Student: The target is an HNH domain-containing protein from Pseudomonadaceae: MKRISRPDYAPEYAYGVCISAIVDEEERNRMMAAIGDVRDTAVDFIERAIAGSTFELPPLIAGRGEDPIVVADIRKSELVKLYEYYMVQRPLGRKIYDSILLAAEDNCPTCGGIGRPRSLDHYLPKANYPKLSVLPHNLIPACRDCNTDKGNPLFTQPHEQLIHPYFDQACFFDQAWIIATVTHTQPCAITYEASPPGAWRPVDHQRAVNHFDFFDIAKRYSIKAAEELSVLVDQRRSLMRDLPAESFKAYLHSIGDSSTLFPNHWRKVMYKALALDEWFCNSQL

The starting minibinder is: GEEEIKEYEERIEEALVKYKREGKLERFYRTEAEEVDDKEVFVVLVILGRDRMMPFLLKATEEGVEKFLKKLEKAVEEHEEEKRR

The predicted pose of the binder on its target:
């Protein structure tokens, strides 16, 4: 899981830019009148995302085909259209969309760079939080797999909250909480599990495990690791054949301790586990 | 050119800062000059009050800036009159 810099936009900015492109004057005027409510809702969301309390925000629940009024005379569909049309398809809103997407630097923050971001995902679904439809702070760059796996969850308990890459606690990003294990088989393999530090609050432990399981991180990381490991073993048998075990261990540590890889990066975690596995370092593979 | 765009930005900012200093608007935002349909434009968002935002889409030309400044003046005057009611 990788932190991204939060969007540098005022809470009402994207809403204002999107509605400025509405051609019909009467429609635009109705949307302008809601700015105070939309801004207050955005501020409340940001505060709760920082505090880890987004599960307390009441969702809009509507039946299939219903289009309830959300604020003043504005319907749910009108607010959702700000995202689907004015932000995604119109030039001025699209520049905001693209700016948010680029902030991920080609690494999906949710899976920790297994996938490349392809679109923006609503942290809280626009169908249930239509006032947050174009809020940049509710829009997370996501790879296709993470966006599909996430779907549109509603959080009703603190532990259900997925990790928020803009605002969440530093522990999820700065501390190692994913570990790997080398299986002593022929061929050997890498397995991954969530193992948060014992000092973490129970709820933070639960959130990390929930996020890890929700996005199938164990399987996704093990697949990537298997390809990497196969190449490494071939190199150990050939190019590094005469390298003493201590020198091989030092090589593995150079990758596992690399400052260019964030703490829970699948490769960093893999190489830390390999460097500490005496069987792997000392075996004739 | 880039020098003309910077002059337009300064004229827009000067007017907005003046009204804000006088207490006649609460907040404002302006985009960079952006190309839309082969034209350079600014979006200026003026928050006159909690529930009154005025979005202005203007061309990055002398005519566009002058039209914006006139519309801004009118919107501010109308808002000030409404406050007195």
């Amino acid at each position: 899981m990788k932190r991204i810099s939060r969007p540098d936009y005022a809470p009402e900015y994207a809403y204002g830019v999107c509605i400025s492109a509405i051609v019909d004057e009467e429609e635009r005027n109705r949307m302008m009148a809601a700015i105070g409510d939309v801004r207050d809702t955005a501020v409340d969301f940001i505060e709760r995302a920082i505090a880890g309390s987004t599960f307390e925000l009441p969702p809009l629940i509507a039946g299939r085909g219903e289009d309830p009024i959300v604020v003043a005379d504005i319907r749910k569909s009108e607010l959702v259209k700000l995202y689907e049309y004015y932000m995604v398809q119109r030039p001025l809103g699209r520049k905001i969309y693209d700016s948010i997407l680029l902030a991920a630097e080609d690494n999906c923050p949710t899976c920790g760079g297994i996938g490349r971001p392809r679109s923006l995902d609503h942290y809280l679904p626009k169908a249930n939080y239509p006032k947050l439809s174009v809020l940049p702070h509710n829009l997370i760059p996501a790879c296709r797999d993470c966006n599909t796996d996430k779907g549109n969850p509603l959080f009703t308990q603190p532990h259900e909250q997925l990790i928020h890459p803009y605002f969440d606690q530093a522990c999820f990003f700065d501390q190692a909480w994913i570990i790997a294990t080398v299986t002593h088989t022929q061929p050997c393999a890498i397995t991954y599990e969530a193992s948060p530090p014992g000092a973490w609050r129970p709820v933070d432990h639960q959130r990390a495990v929930n996020h890890f399981d929700f996005f199938d991180i164990a399987k996704r990381y093990s697949i990537k690791a298997a390809e990497e490991l196969s190449v490494l073993v071939d190199q150990r048998r050939s190019l590094m054949r005469d390298l003493p075990a201590e020198s091989f261990k030092a090589y593995l540590h150079s990758i596992g301790d690399s400052s260019t890889l964030f703490p829970n990066h699948w490769r960093k975690v893999m190489y830390k586990a390999l460097a500490l596995d005496e069987w792997f370092c000392n075996s004739q593979l | 050119g880039e020098e003309e765009i910077k002059e337009y930005e300064e004229r827009i900012e000067e007017a907005l800062v003046k009204y804000k200093r006088e207490g006649k608007l609460e907040r404002f935002y302006r985009t960079e000059a952006e190309e839309v349909d082969d034209k350079e434009v600014f979006v200026v968002l003026v928050i006159l009050g909690r529930d009154r935002m005025m979005p202005f889409l203007l061309k990055a030309t002398e005519e566009g800036v002058e039209k914006f400044l006139k519309k801004l003046e009118k919107a501010v005057e109308e808002h000030e009159e409404e406050k007195r009611r």

Tutor: Every structure and binding outcome here is a prediction, with no measurement behind it.

Student: What does Lys39Glu/Leu57Tyr do to the binder?

Tutor: It is predicted to bind better and becomes the baseline. Position 39 makes no lasting contact before or after, and Tyr57, like the leucine, only grazes target Leu92. These contacts neither explain the gain nor show which substitution supplies it.

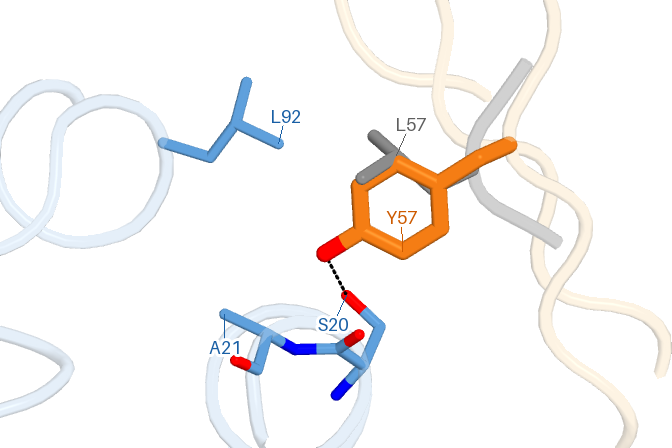
Leu57Tyr near target Ser20, Ala21 and Leu92, with the old side chain gray, the new one orange and target residues blue. Throughout, dashed lines are the polar contacts of just the one model drawn; the text follows the consensus of the predictions, so the two can differ.

Student: Next is Pro55Val, in the binder's fourth strand.

Tutor: Predicted affinity increases, so valine stays. It keeps proline's contacts with Ser20 and Met32 on the target's helices and adds Ile19. Valine suits a strand better than proline does, and may fit this largely nonpolar patch more closely.

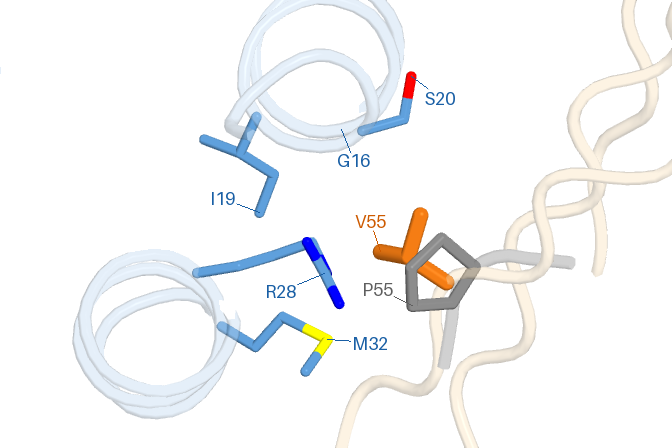
Pro55Val with target Gly16, Ile19, Ser20, Arg28 and Met32.

Student: And Glu32Asp/Arg50Lys, both in loops?

Tutor: That is a predicted loss. Binder Asp32 gains a salt bridge to target Lys95. However, Arg50 lies against target Gly36, hydrogen-bonds to it backbone to backbone and pairs with target Asp40; lysine trades all that for a backbone hydrogen bond to target Arg39. This may be the cost, though the substitutions aren't separated.

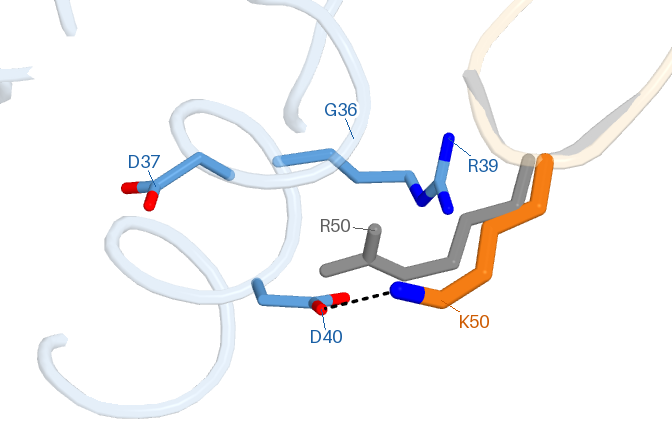
Arg50Lys with target Gly36, Asp37, Arg39 and Asp40.

Student: How does Asp51Trp fare?

Tutor: Predicted affinity decreases sharply. The loop aspartate only skims the target, whereas tryptophan rests against target Gly36 and Asp37, and binder Arg50 loses its packing against Gly36. The bulky ring may displace a more useful neighbor.

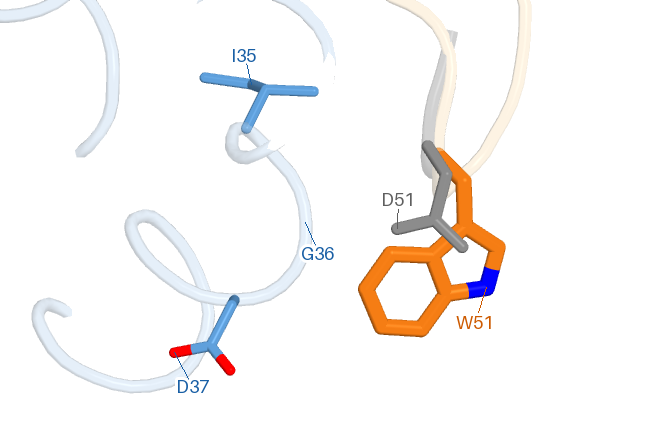
Asp51Trp with target Ile35, Gly36 and Asp37.

Student: What about Arg27Ala/Val36Ile?

Tutor: It is a much poorer predicted binder. Arg27, in the first strand, forms a salt bridge with target Glu12 and lies along target Arg39 despite their like charges; alanine reaches neither. Binder Ile36 keeps valine's contacts with target Pro91 and Leu92, so suspicion falls on losing the arginine.

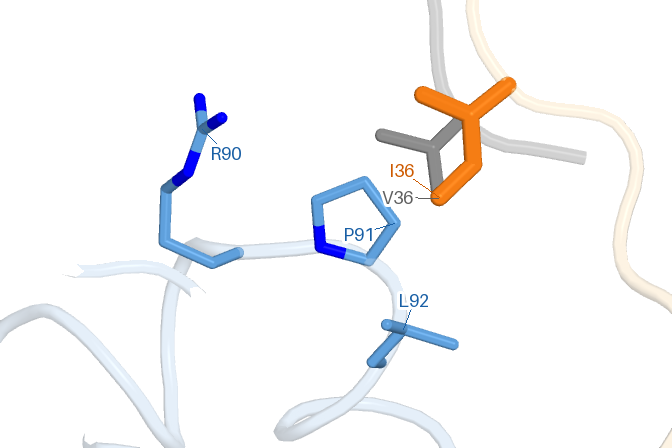
Val36Ile with target Arg90, Pro91 and Leu92.

Student: And Val36Ile alone?

Tutor: Predicted binding is essentially unchanged, and the baseline keeps valine. Either branched side chain in this second-strand position covers target Pro91 and Leu92. That points to Arg27Ala as the main cause of the previous round's loss.

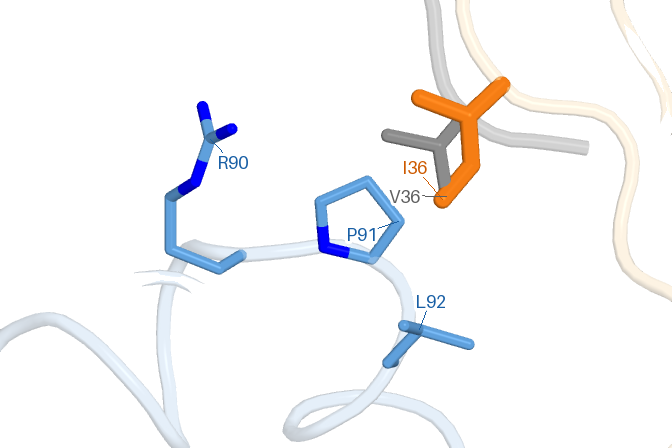
Val36Ile on its own, with target Arg90, Pro91 and Leu92.

Student: What happens with Tyr29Phe/Glu35Arg?

Tutor: There is a large predicted loss, with no reliable bound arrangement to inspect. In the baseline, Tyr29 sits against target Ala10, Glu12 and Tyr13 and hydrogen-bonds to Glu12, while binder Glu35 only brushes target Pro91. Phenylalanine lacks the hydroxyl, a plausible cause, but the charge reversal could also matter.

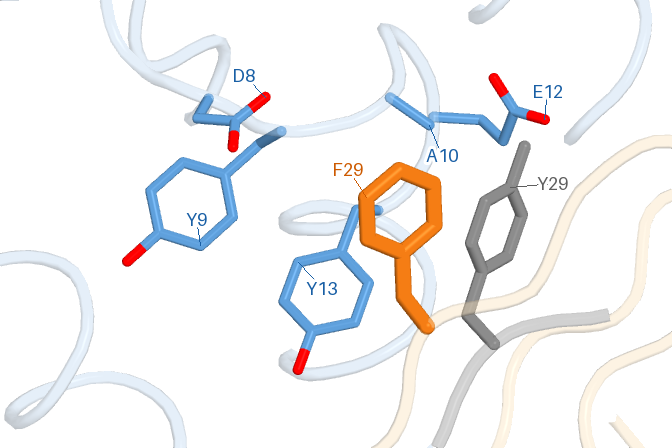
Tyr29Phe with target Asp8, Tyr9, Ala10, Glu12 and Tyr13.

Student: How about Arg27Asn/Val55Pro?

Tutor: The design is predicted to bind far worse. Asparagine, short and neutral, loses the salt bridge to target Glu12, and proline gives up target Ile19, undoing the earlier improvement. Both probably contribute.

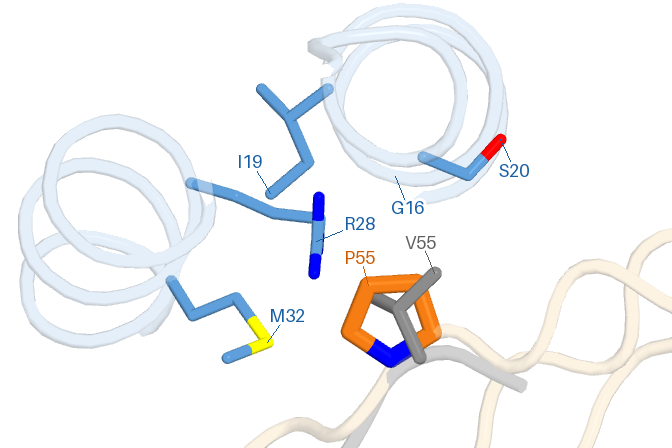
Val55Pro with target Gly16, Ile19, Ser20, Arg28 and Met32.

Student: What does Arg27Glu do?

Tutor: Predicted affinity decreases. Glutamate might in principle pair with target Arg39, but it settles on no partner and shares the charge of target Glu12. Alanine, asparagine and glutamate all lose the bridge, suggesting that this position needs arginine's reach and positive charge.

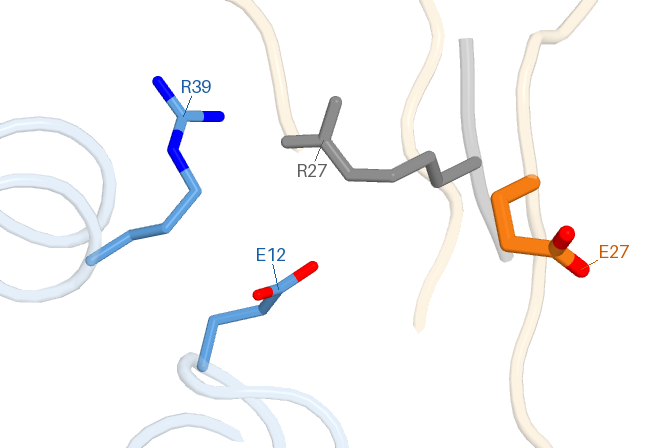
Arg27Glu with target Glu12 and Arg39.

Student: And Glu34Asn/Met53Phe?

Tutor: That brings a large predicted loss. Binder Asn34 still touches target Leu92, but the salt bridge to target Lys95 becomes a hydrogen bond. Methionine meets target Gly16 and Ile35, whereas phenylalanine leaves Gly16 for Gly36 and Arg39, and binder Arg50 and Arg27 lose their packing there. Lost charge or crowding could be responsible.

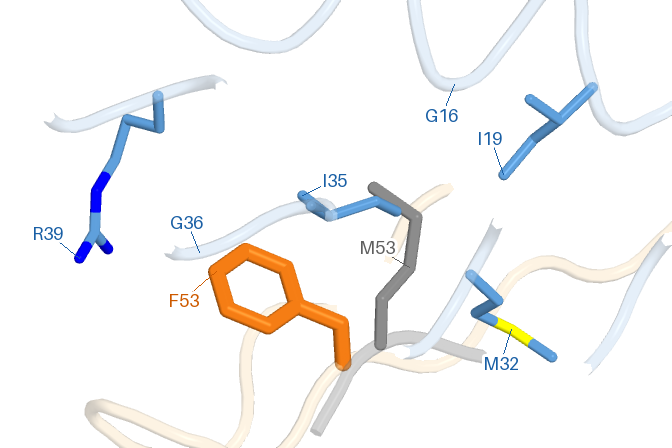
Met53Phe with target Gly16, Ile19, Met32, Ile35, Gly36 and Arg39.

Student: What about Leu45Ile, in the third strand?

Tutor: It is a better predicted binder and becomes the baseline. Isoleucine touches target Tyr13 and Gly16 just as leucine does, while binder Ile47, Met53 and Tyr57 pick up target Glu12, Met32 and Leu92, respectively. Branching near the backbone favors strands and may help seat the whole sheet.

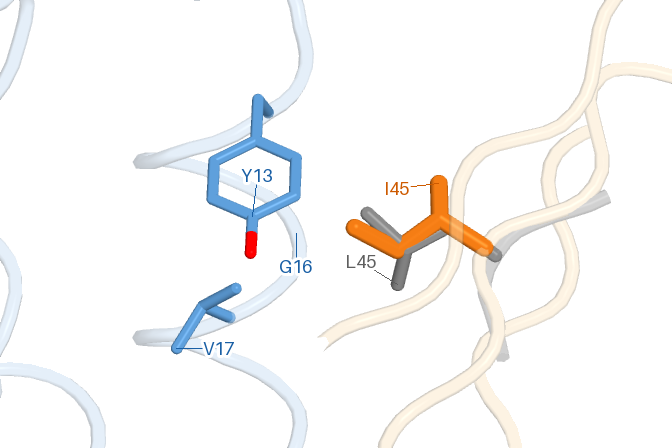
Leu45Ile with target Tyr13, Gly16 and Val17.

Student: And Ile45Tyr at the same position?

Tutor: Predicted affinity falls steeply, and the complex cannot be modelled with confidence. Isoleucine fits against target Tyr13 and Gly16, where the glycine lets the helix come close. Tyrosine is probably too large for that space.

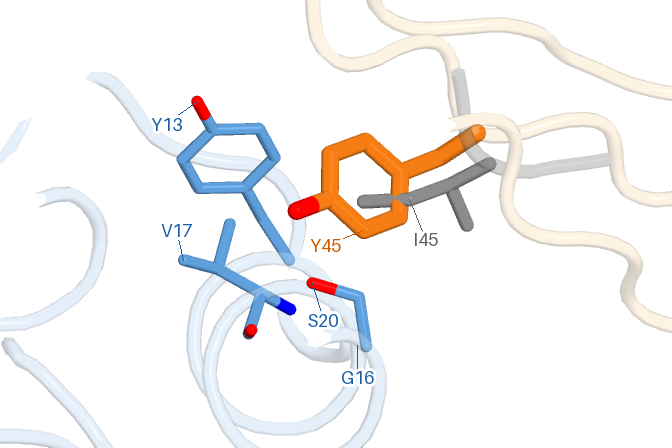
Ile45Tyr with target Tyr13, Gly16, Val17 and Ser20.

Student: How does Ile47Leu/Arg50Ala turn out?

Tutor: It is predicted to bind worse. Leucine preserves the contact with target Glu12, but alanine loses target Gly36 and Asp40, making a backbone hydrogen bond to target Arg39 instead. The echo of the lysine variant suggests that Arg50 matters, although neither round changes it alone.

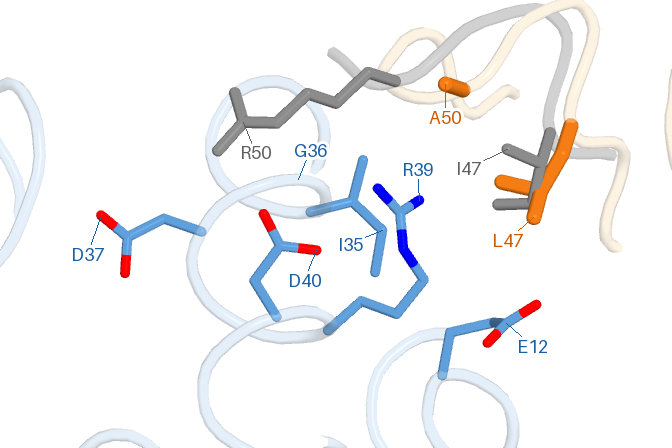
Ile47Leu/Arg50Ala with target Glu12, Ile35, Gly36, Asp37, Arg39 and Asp40.

Student: What about Met54Ala?

Tutor: Predicted affinity stays about level, and methionine remains. Both residues merely graze target Met32. Strand side chains alternate sides, so this one probably points away from the face that binder Met53 and Val55 present.

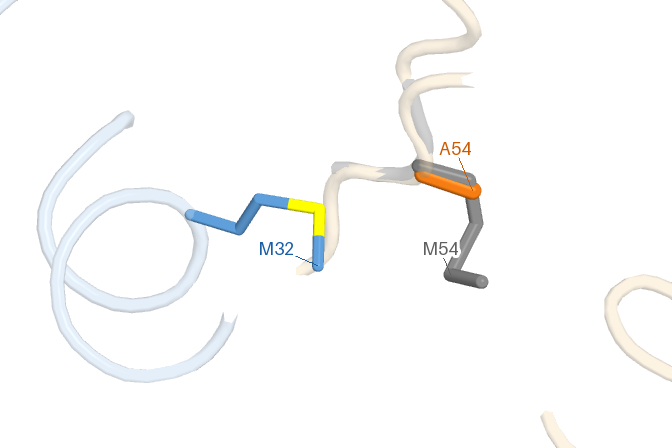
Met54Ala with target Met32.

Student: And Thr31Asp?

Tutor: The result is a predicted loss. The loop threonine lightly touches target Tyr13 and Val17, while aspartate forms a salt bridge with target Lys95. The contacts don't explain the loss, though placing a charge near nonpolar surface may cost more than the bridge returns.

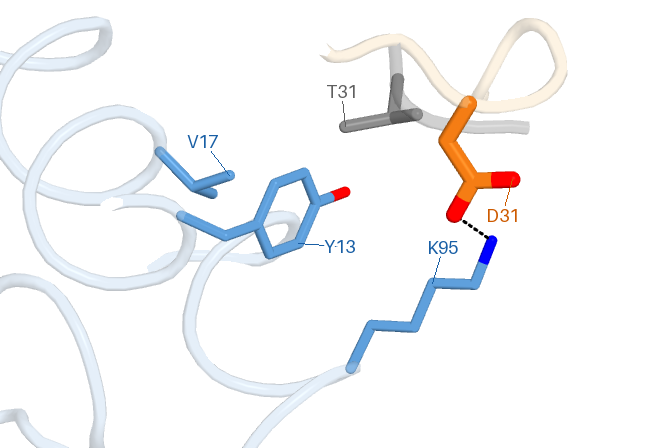
Thr31Asp with target Tyr13, Val17 and Lys95.

Student: What does Val36Phe do?

Tutor: It makes a poorer predicted binder. Valine touches target Pro91 and Leu92, but phenylalanine keeps only Pro91. Since isoleucine is tolerated, the site seems to prefer a compact, branched side chain to a ring.

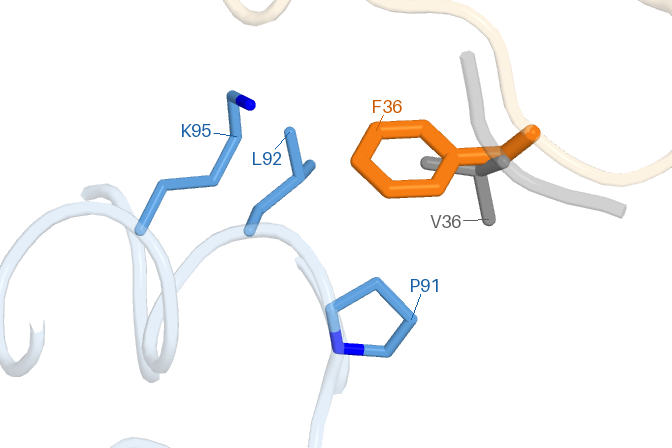
Val36Phe with target Pro91, Leu92 and Lys95.

Student: Which design is best overall?

Tutor: The one carrying Lys39Glu/Leu45Ile/Pro55Val/Leu57Tyr, which is predicted to bind far better than the start: GEEEIKEYEERIEEALVKYKREGKLERFYRTEAEEVDDEEVFVVIVILGRDRMMVFYLKATEEGVEKFLKKLEKAVEEHEEEKRR

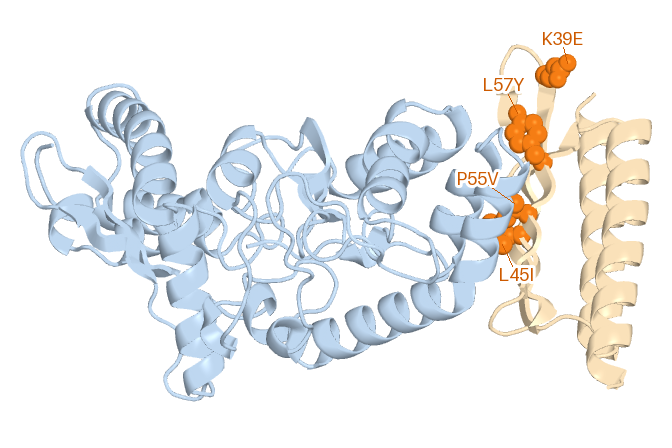
The final complex, with the target pale blue, the binder pale orange and side chains that differ from the start as orange spheres.

Student: So what does this target want from a binder?

Tutor: The predictions favor a sheet of modestly sized nonpolar side chains against its helices: Ile45 at target Tyr13 and Gly16, Val55 at target Ile19, Ser20 and Met32, and valine or isoleucine at position 36 for target Pro91 and Leu92. Around these, they favor Arg27 paired with target Glu12. On less direct evidence, from combined substitutions, they also favor Tyr29 hydrogen-bonded to Glu12, Arg50 at target Gly36 and Asp40, Glu34 at target Lys95, and flexible Met53 at target Ile35.

They argue against proline at binder position 55 and aromatic rings at 36, 45, 51 and possibly 53. Extra salt bridges to target Lys95 from the binder's 31–32 loop come with no predicted gain, so preserving the existing charge pairs and refining the nonpolar fit looks more promising.